Client: A loop of my target, adenine phosphoribosyltransferase from Clostridium kluyveri, carries a tyrosine that several parts of my 64-residue minibinder gather around.

The target is: MNLQDNIRIVEGFPKKGISFKDITTLIRDKDAFKYAVDKIAGYLKDKNIDVVVGPEARGFLFGAPIAYTLGAGFVPVRKQGKLPYDTLSIKYDLEYGSDVLQIHKDAINKGDRVALVDDLLATGGTTSSVVKLIEQAGGEIVTIDFVIELTDLKGREKLKGYDVLSLIKYDI

The starting binder is: RERIREAFEESGDEEALEYYEEFLEFFDAYGGDDDDMAYYLSQFIRYFEKRGNYELAEALRELR

Backbone model:
């Protein structure tokens, strides 16, 4: 199956000159969505994953079904102020912005085997911050998995030393 | 993103700055992150090159 065919390109949205890569057509298609989830889960099935971690909002869309398929737990990462109760936080200054990312303080047990799942790898900056947050919580990153990778932005280099999977590769 | 705004401001192209400010309203509402912005920056570079605003496009390219 060629998953790239299920990505809707909306020309001129939100502004002229932008080609918006709309992943909702992939998610809506029952065969494509199943294929994407099963592809990543199949890669993970023999790796003893305890927890799948997914950042908001689009990482939830893939991370939760993958966790369910594996029989693992799912843990959201959210921007500051979105999680109730006690949190661990990381503030990051990245190339194009800064933000505070949070995970529940009790979400990761020391030694948990973690798969990190998100929709997009570009520069890898946000991802590397989430990795640090998980490791601060005592988790072991087993894999980092993406639906889309923009290879010209070389985010894999920021993630060297980790096992990185992507399903769809665009140059940009 | 402050550096991106500065590039638009320093270009002196008021229409281009308005374009970026309107984009940011979408970007903030959408919940975009650093990887999303990296993608859009590449789109801005292409767009302004095609419009002949080479100075702005080059300033943006230096932020990649």
């Amino acid at each position: 199956m060629n998953l790239q065919d299920n990505i809707r390109i909306v020309e001129g949205f939100p502004k002229k000159g932008i080609s918006f890569k709309d992943i909702t057509t992939l998610i809506r298609d029952k065969d494509a969505f199943k294929y994407a989830v099963d592809k990543i889960a199949g890669y993970l099935k023999d790796k003893n994953i305890d927890v799948v971690v997914g950042p908001e909002a689009r990482g939830f869309l893939f991370g939760a079904p993958i966790a369910y398929t594996l029989g693992a737990g799912f843990v959201p990462v959210r921007k500051q102020g979105k999680l109730p109760y006690d949190t661990l936080s990381i503030k990051y200054d990245l190339e194009y912005g800064s933000d505070v990312l949070q995970i529940h303080k009790d979400a990761i047990n020391k030694g948990d085997r973690v798969a990190l799942v998100d929709d997009l790898l570009a520069t890898g900056g946000t991802t590397s911050s989430v990795v640090k947050l998980i490791e601060q919580a005592g988790g072991e990153i087993v894999t980092i998995d993406f639906v889309i990778e923009l290879t010209d932005l070389k985010g894999r280099e920021k993630l060297k030393g980790y096992d990185v999977l992507s399903l769809i590769k665009y140059d940009i | 993103r402050e550096r991106i705004r500065e590039a638009f401001e320093e270009s002196g192209d008021e229409e281009a700055l308005e374009y970026y400010e309107e984009f940011l309203e979408f970007f903030d509402a959408y919940g975009g992150d650093d990887d999303d912005m990296a993608y859009y920056l590449s789109q801005f570079i292409r767009y302004f090159e095609k419009r002949g605003n080479y100075e702005l496009a080059e300033a943006l390219r230096e932020l990649r």

Consultant: That is target Y96. All the structures and binding effects we discuss are computed, and none is measured. Replacements are always in the binder, and each variant is compared with the parent sequence, the best design so far.

Client: Take I4→V/F23→Y. Binder I4, in helix 1, rests on target Y96, and F23, in helix 2, on target P14 and I18.

Consultant: The pair is predicted to be strongly deleterious, and no reliable complex emerges. Valine shortens one hydrophobic contact and tyrosine brings a hydroxyl to another, so either could be responsible.

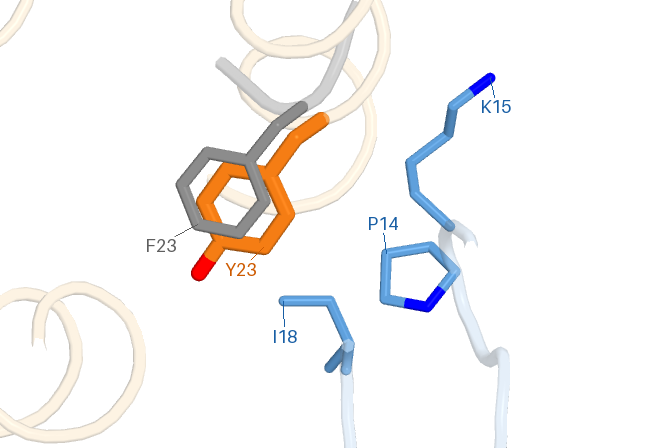
F23→Y beside target P14, K15 and I18, with the old side chain gray, the new one orange and target residues blue. Each close-up shows one of several predicted models, with close polar atoms joined by dashes; the text follows the consensus of the predictions, so the two can differ.

Client: What about F26→Q/Y30→W in helix 2? F26 lies against target F13, P14 and F20, and Y30 against F20 and R58.

Consultant: A large predicted loss, with the binder's placement uncertain. Polar glutamine probably suits that hydrophobic patch poorly, though tryptophan's bulk may also matter.

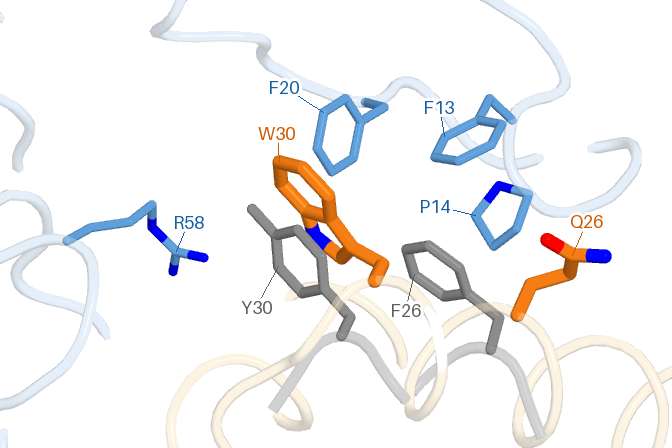
F26→Q/Y30→W with target F13, P14, F20 and R58.

Client: And Y19→L/D36→N? Y19 touches target K15 and K16, hydrogen bonding to the K16 backbone. D36, in helix 3, forms a salt bridge with target R58.

Consultant: This is predicted to be highly deleterious, leaving no trustworthy pose. Leucine lacks the hydroxyl and asparagine the charge, and their effects cannot be separated.

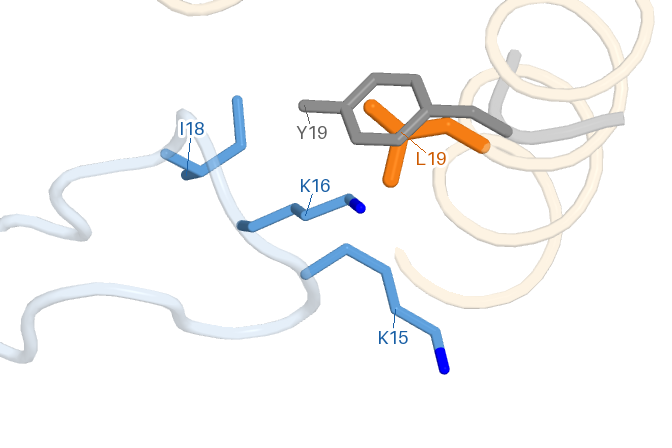
Y19→L with target K15, K16 and I18.

Client: Consider Q43→L alone. This helix 3 glutamine touches target I18 and hydrogen bonds to the S19 backbone.

Consultant: It gives a predicted loss. Leucine keeps I18 and reaches target I172, while binder S42 loses I172. Leucine's packing apparently does not repay the missing hydrogen bond.

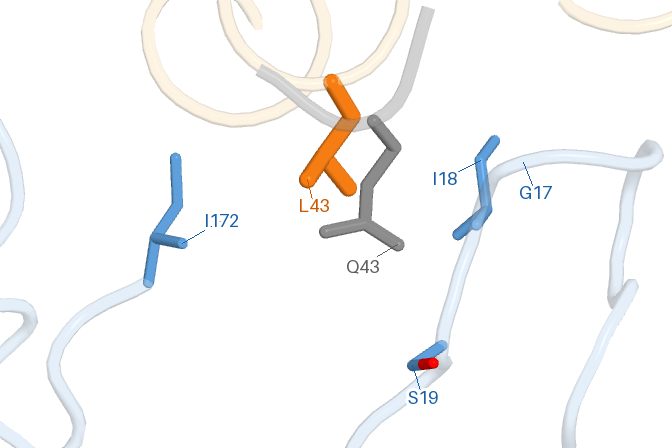
Q43→L with target G17, I18, S19 and I172.

Client: How does Y30→E/R64→I fare? Y30 meets target F20 and R58, while the terminal R64 only brushes E95, Y96 and L153.

Consultant: It is predicted to be neutral. Glutamate finds no stable partner and isoleucine stays peripheral. Binder F26 loses target F20, but D33 and D34 pick up target T126, which may compensate.

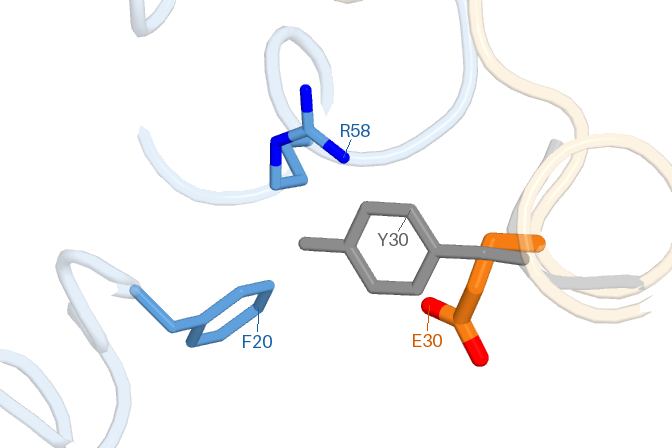
Y30→E with target F20 and R58.

Client: What of I4→L/Y40→H? I4 sits on target Y96, and Y40, in helix 3, on target I18.

Consultant: The predicted effect is deleterious. Leucine has no lasting target contact, and histidine merely grazes I18 and F20. Weaker hydrophobic packing at either place could explain it.

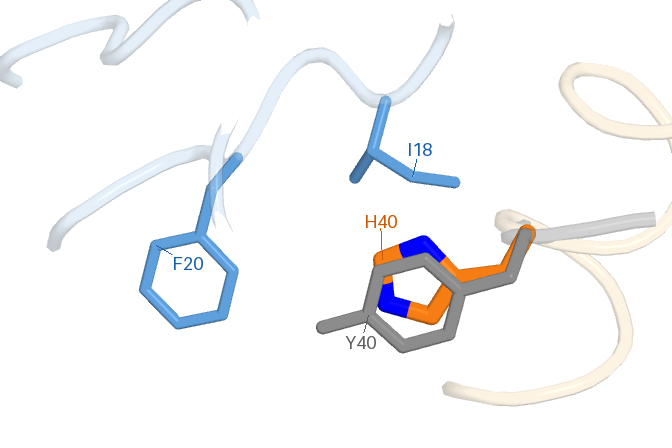
Y40→H with target I18 and F20.

Client: Now D35→W/L63→I. D35, early in helix 3, touches target A122 and hydrogen bonds to T123 and the T123 and G124 backbone. The backbone of L63, in helix 4, bonds to target Y96.

Consultant: The predicted loss is large, and the binder has no dependable position. A small carboxylate suits a loop offering backbone NH groups, where tryptophan probably cannot fit, but L63→I may contribute.

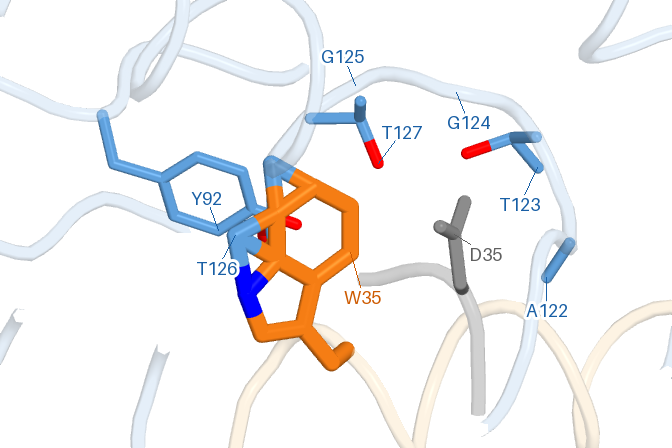
D35→W with target Y92 and A122 through T127.

Client: And L41→G/Q43→M in helix 3? L41 leans on target Y96, and Q43 meets I18 and S19.

Consultant: That is predicted to be severely deleterious, without a credible complex. Glycine may destabilize the helix, and methionine gives up glutamine's hydrogen bonding.

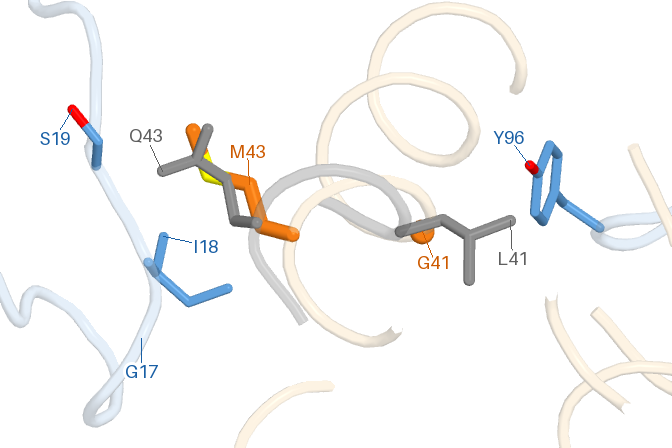
L41→G/Q43→M with target G17, I18, S19 and Y96.

Client: Suppose L41→Q/R64→Q, changing that same contact with target Y96 and the lightly engaged terminus.

Consultant: Predicted binding is essentially unchanged. Q41 has no steady partner, and Q64 skims target L153. Binder A38 and L63 also lose Y96, while D34 gains hydrogen bonds to the target G125 and T126 backbone. The leucine contact seems dispensable here.

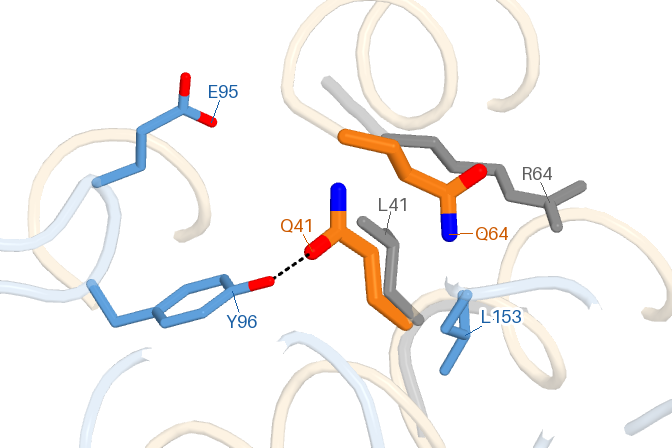
L41→Q/R64→Q with target E95, Y96 and L153.

Client: What does F26→W do, where phenylalanine meets target F13, P14 and F20?

Consultant: It is predicted to be beneficial and enters the parent sequence. Tryptophan keeps the same partners, so its broader ring presumably covers the patch more fully.

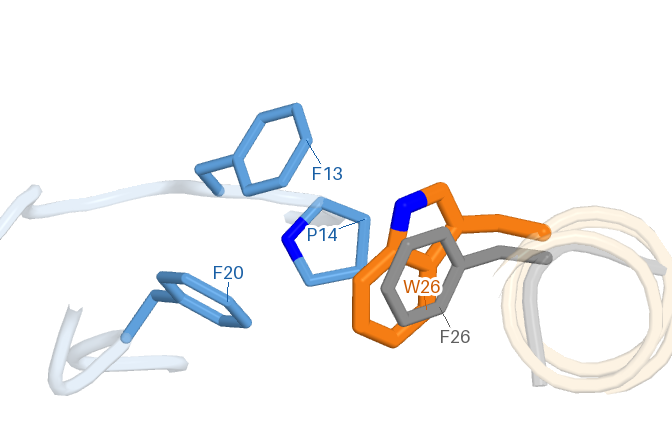
F26→W with target F13, P14 and F20.

Client: Then F23→L/Y47→W? F23 contacts target P14 and I18, and Y47, in helix 3, lies along K16 and G17.

Consultant: A large predicted loss follows, with no convincing pose. Leucine may underfill its site, or tryptophan may crowd the target loop.

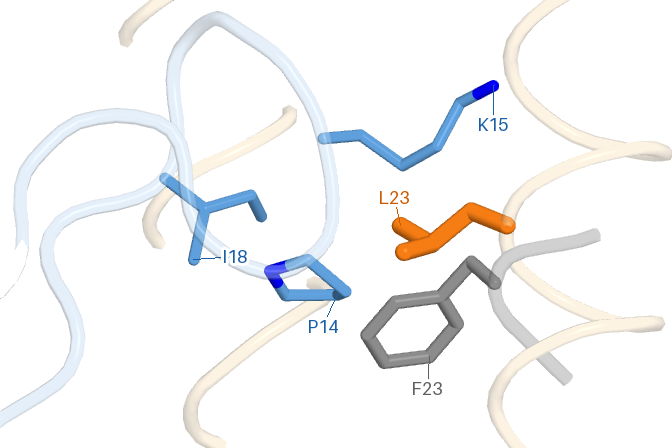
F23→L with target P14, K15 and I18.

Client: How about R1→K/S42→V? R1 makes a backbone-to-backbone hydrogen bond with target Y96, and S42, in helix 3, touches target I172.

Consultant: This is a predicted gain, and both replacements are carried forward. Both contacts persist, and binder A38 gains target T123. Valine plausibly matches isoleucine better than serine does, although neither replacement is isolated.

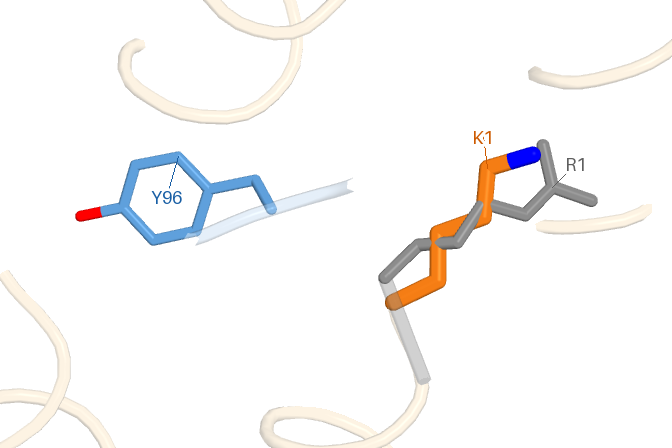
R1→K with target Y96.

Client: What happens with W26→I, at the patch of target F13, P14 and F20?

Consultant: It is predicted to be strongly deleterious. Isoleucine retains F13 and P14 but misses F20, and binder Y30 loses target R58. Y30→E/R64→I tolerates similar losses, so the missing aromatic surface may matter more than any particular contact.

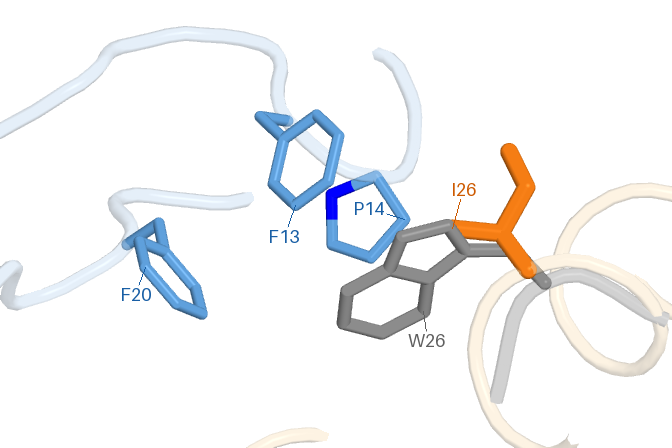
W26→I with target F13, P14 and F20.

Client: Take K1→R/D34→P. K1 bonds to the target Y96 backbone. D34, at the start of helix 3, touches L94 and Y96, bonds to the Y96 backbone and sits near the like-charged E95.

Consultant: The pair is predicted to be neutral. Arginine only grazes the loop, proline rests on target G97, and binder D33 bonds to target T126. Relief of charge repulsion may offset the lost hydrogen bonds.

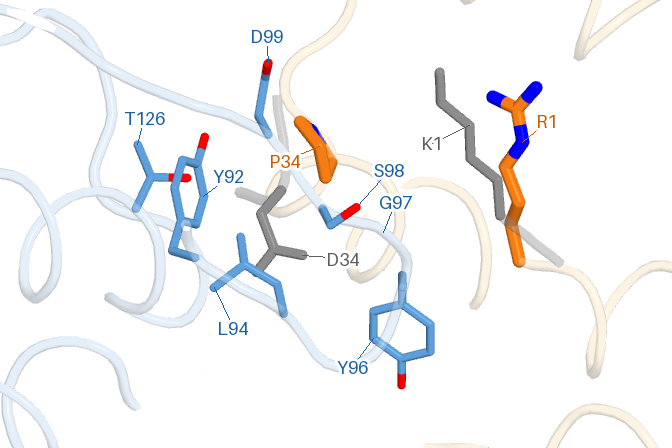
K1→R/D34→P with target Y92, L94, Y96, G97, S98, D99 and T126.

Client: And D34→P/Q43→F? D34 has those same contacts, and Q43 still meets target I18 and the S19 backbone.

Consultant: The combination is predicted to be beneficial, and both join the parent sequence. Proline contacts target G97 and S98, phenylalanine spans G17, I18 and S19, and binder D33 bonds to Y92 and T126. Proline suits a helix start, and a flat ring may repay the lost hydrogen bond where leucine does not. Neither earns sole credit.

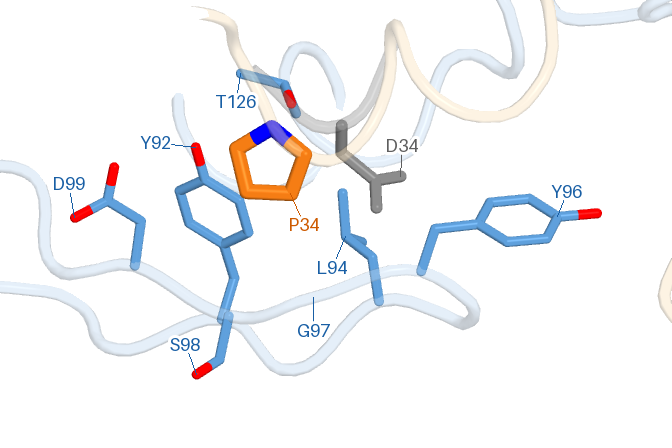
D34→P with target Y92, L94, Y96, G97, S98, D99 and T126.

Client: What about Y40→H/F44→H in helix 3? Y40 rests against target I18, which F44 scarcely reaches.

Consultant: The predicted loss is large. Both histidines keep roughly the old contacts, so those explain little, though binder D33 loses its bond to target Y92. Polar rings may suit this hydrophobic area, or the binder's own packing, poorly.

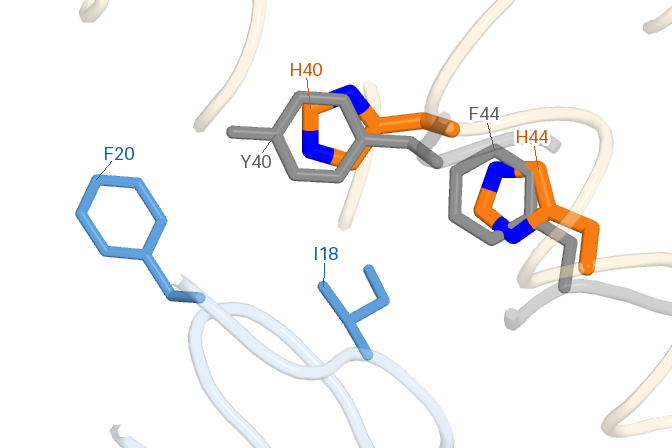
Y40→H/F44→H with target I18 and F20.

Client: Consider R3→F/P34→L. R3, in helix 1, forms a salt bridge with target E95, and P34 touches G97 and S98.

Consultant: There is no appreciable predicted change. Phenylalanine lies on E95 and Y96. Leucine spreads over Y92, L94 and Y96 through D99, with a backbone bond to Y96. The loss of the salt bridge and of binder D33's bond to Y92 may cancel the added packing.

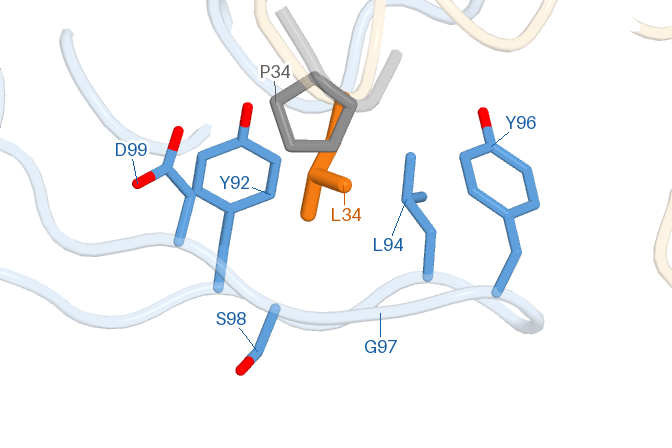
P34→L with target Y92, L94, Y96, G97, S98 and D99.

Client: And W26→I/P34→L, with W26 on target F13, P14 and F20, and P34 on G97 and S98?

Consultant: That is predicted to be highly deleterious. Leucine again spreads along the Y96 loop, and isoleucine again misses F20. Since W26→I alone gives a large predicted loss, it is the likely cause.

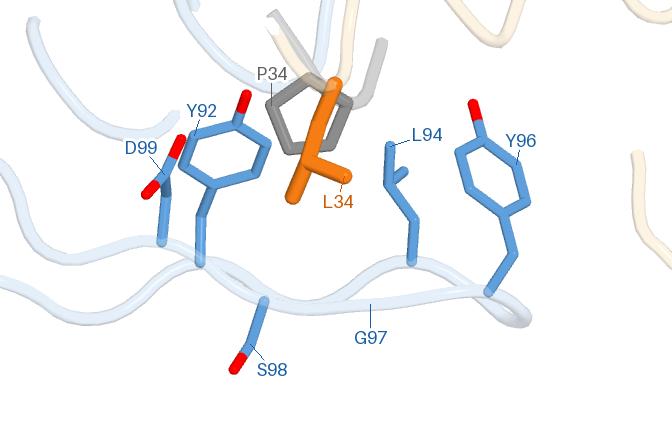
P34→L with target Y92, L94, Y96, G97, S98 and D99.

Client: Which design comes out best overall?

Consultant: The one carrying R1→K/F26→W/D34→P/S42→V/Q43→F, a large predicted gain over the start, with a confidently modelled interface.

Its sequence is: KERIREAFEESGDEEALEYYEEFLEWFDAYGGDPDDMAYYLVFFIRYFEKRGNYELAEALRELR

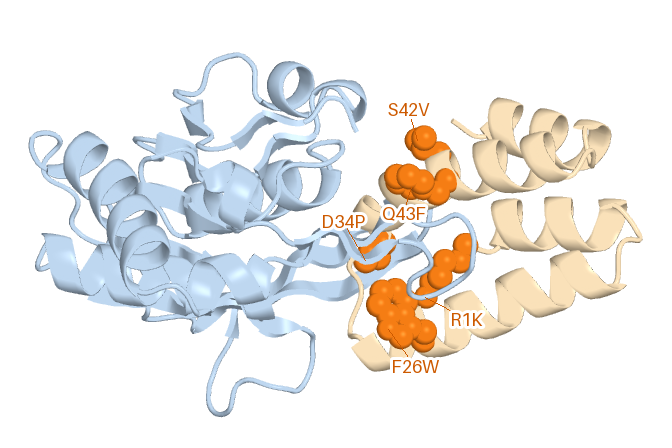
The whole final complex, with the target pale blue, the binder pale orange and side chains differing from the start as orange spheres.

Client: So what does this target want from a binder?

Consultant: Most clearly, the predictions favor a large aromatic at binder position 26, against target F13, P14 and F20, with tryptophan ahead of phenylalanine and isoleucine well behind tryptophan. They also favor keeping binder Y19, F23, Y40 and Y47 along the target's P14 to I18 loop, and I4 on Y96. Binder D35 offers a small acid to the T123 loop, and D36 a countercharge to R58. The evidence for those comes only from paired replacements, as it does for proline at 34, valine at 42 against I172, and phenylalanine at 43. Binder Y39 bonds to target S19 and K21, but no variant tests it.

Binder positions 3, 30, 41 and 64 tolerate some change. The predictions argue against leucine at 43 and, less directly, against histidine near target I18, bulk at 35 and glycine within helix 3. Extra contacts around target Y96 do not by themselves bring a predicted gain.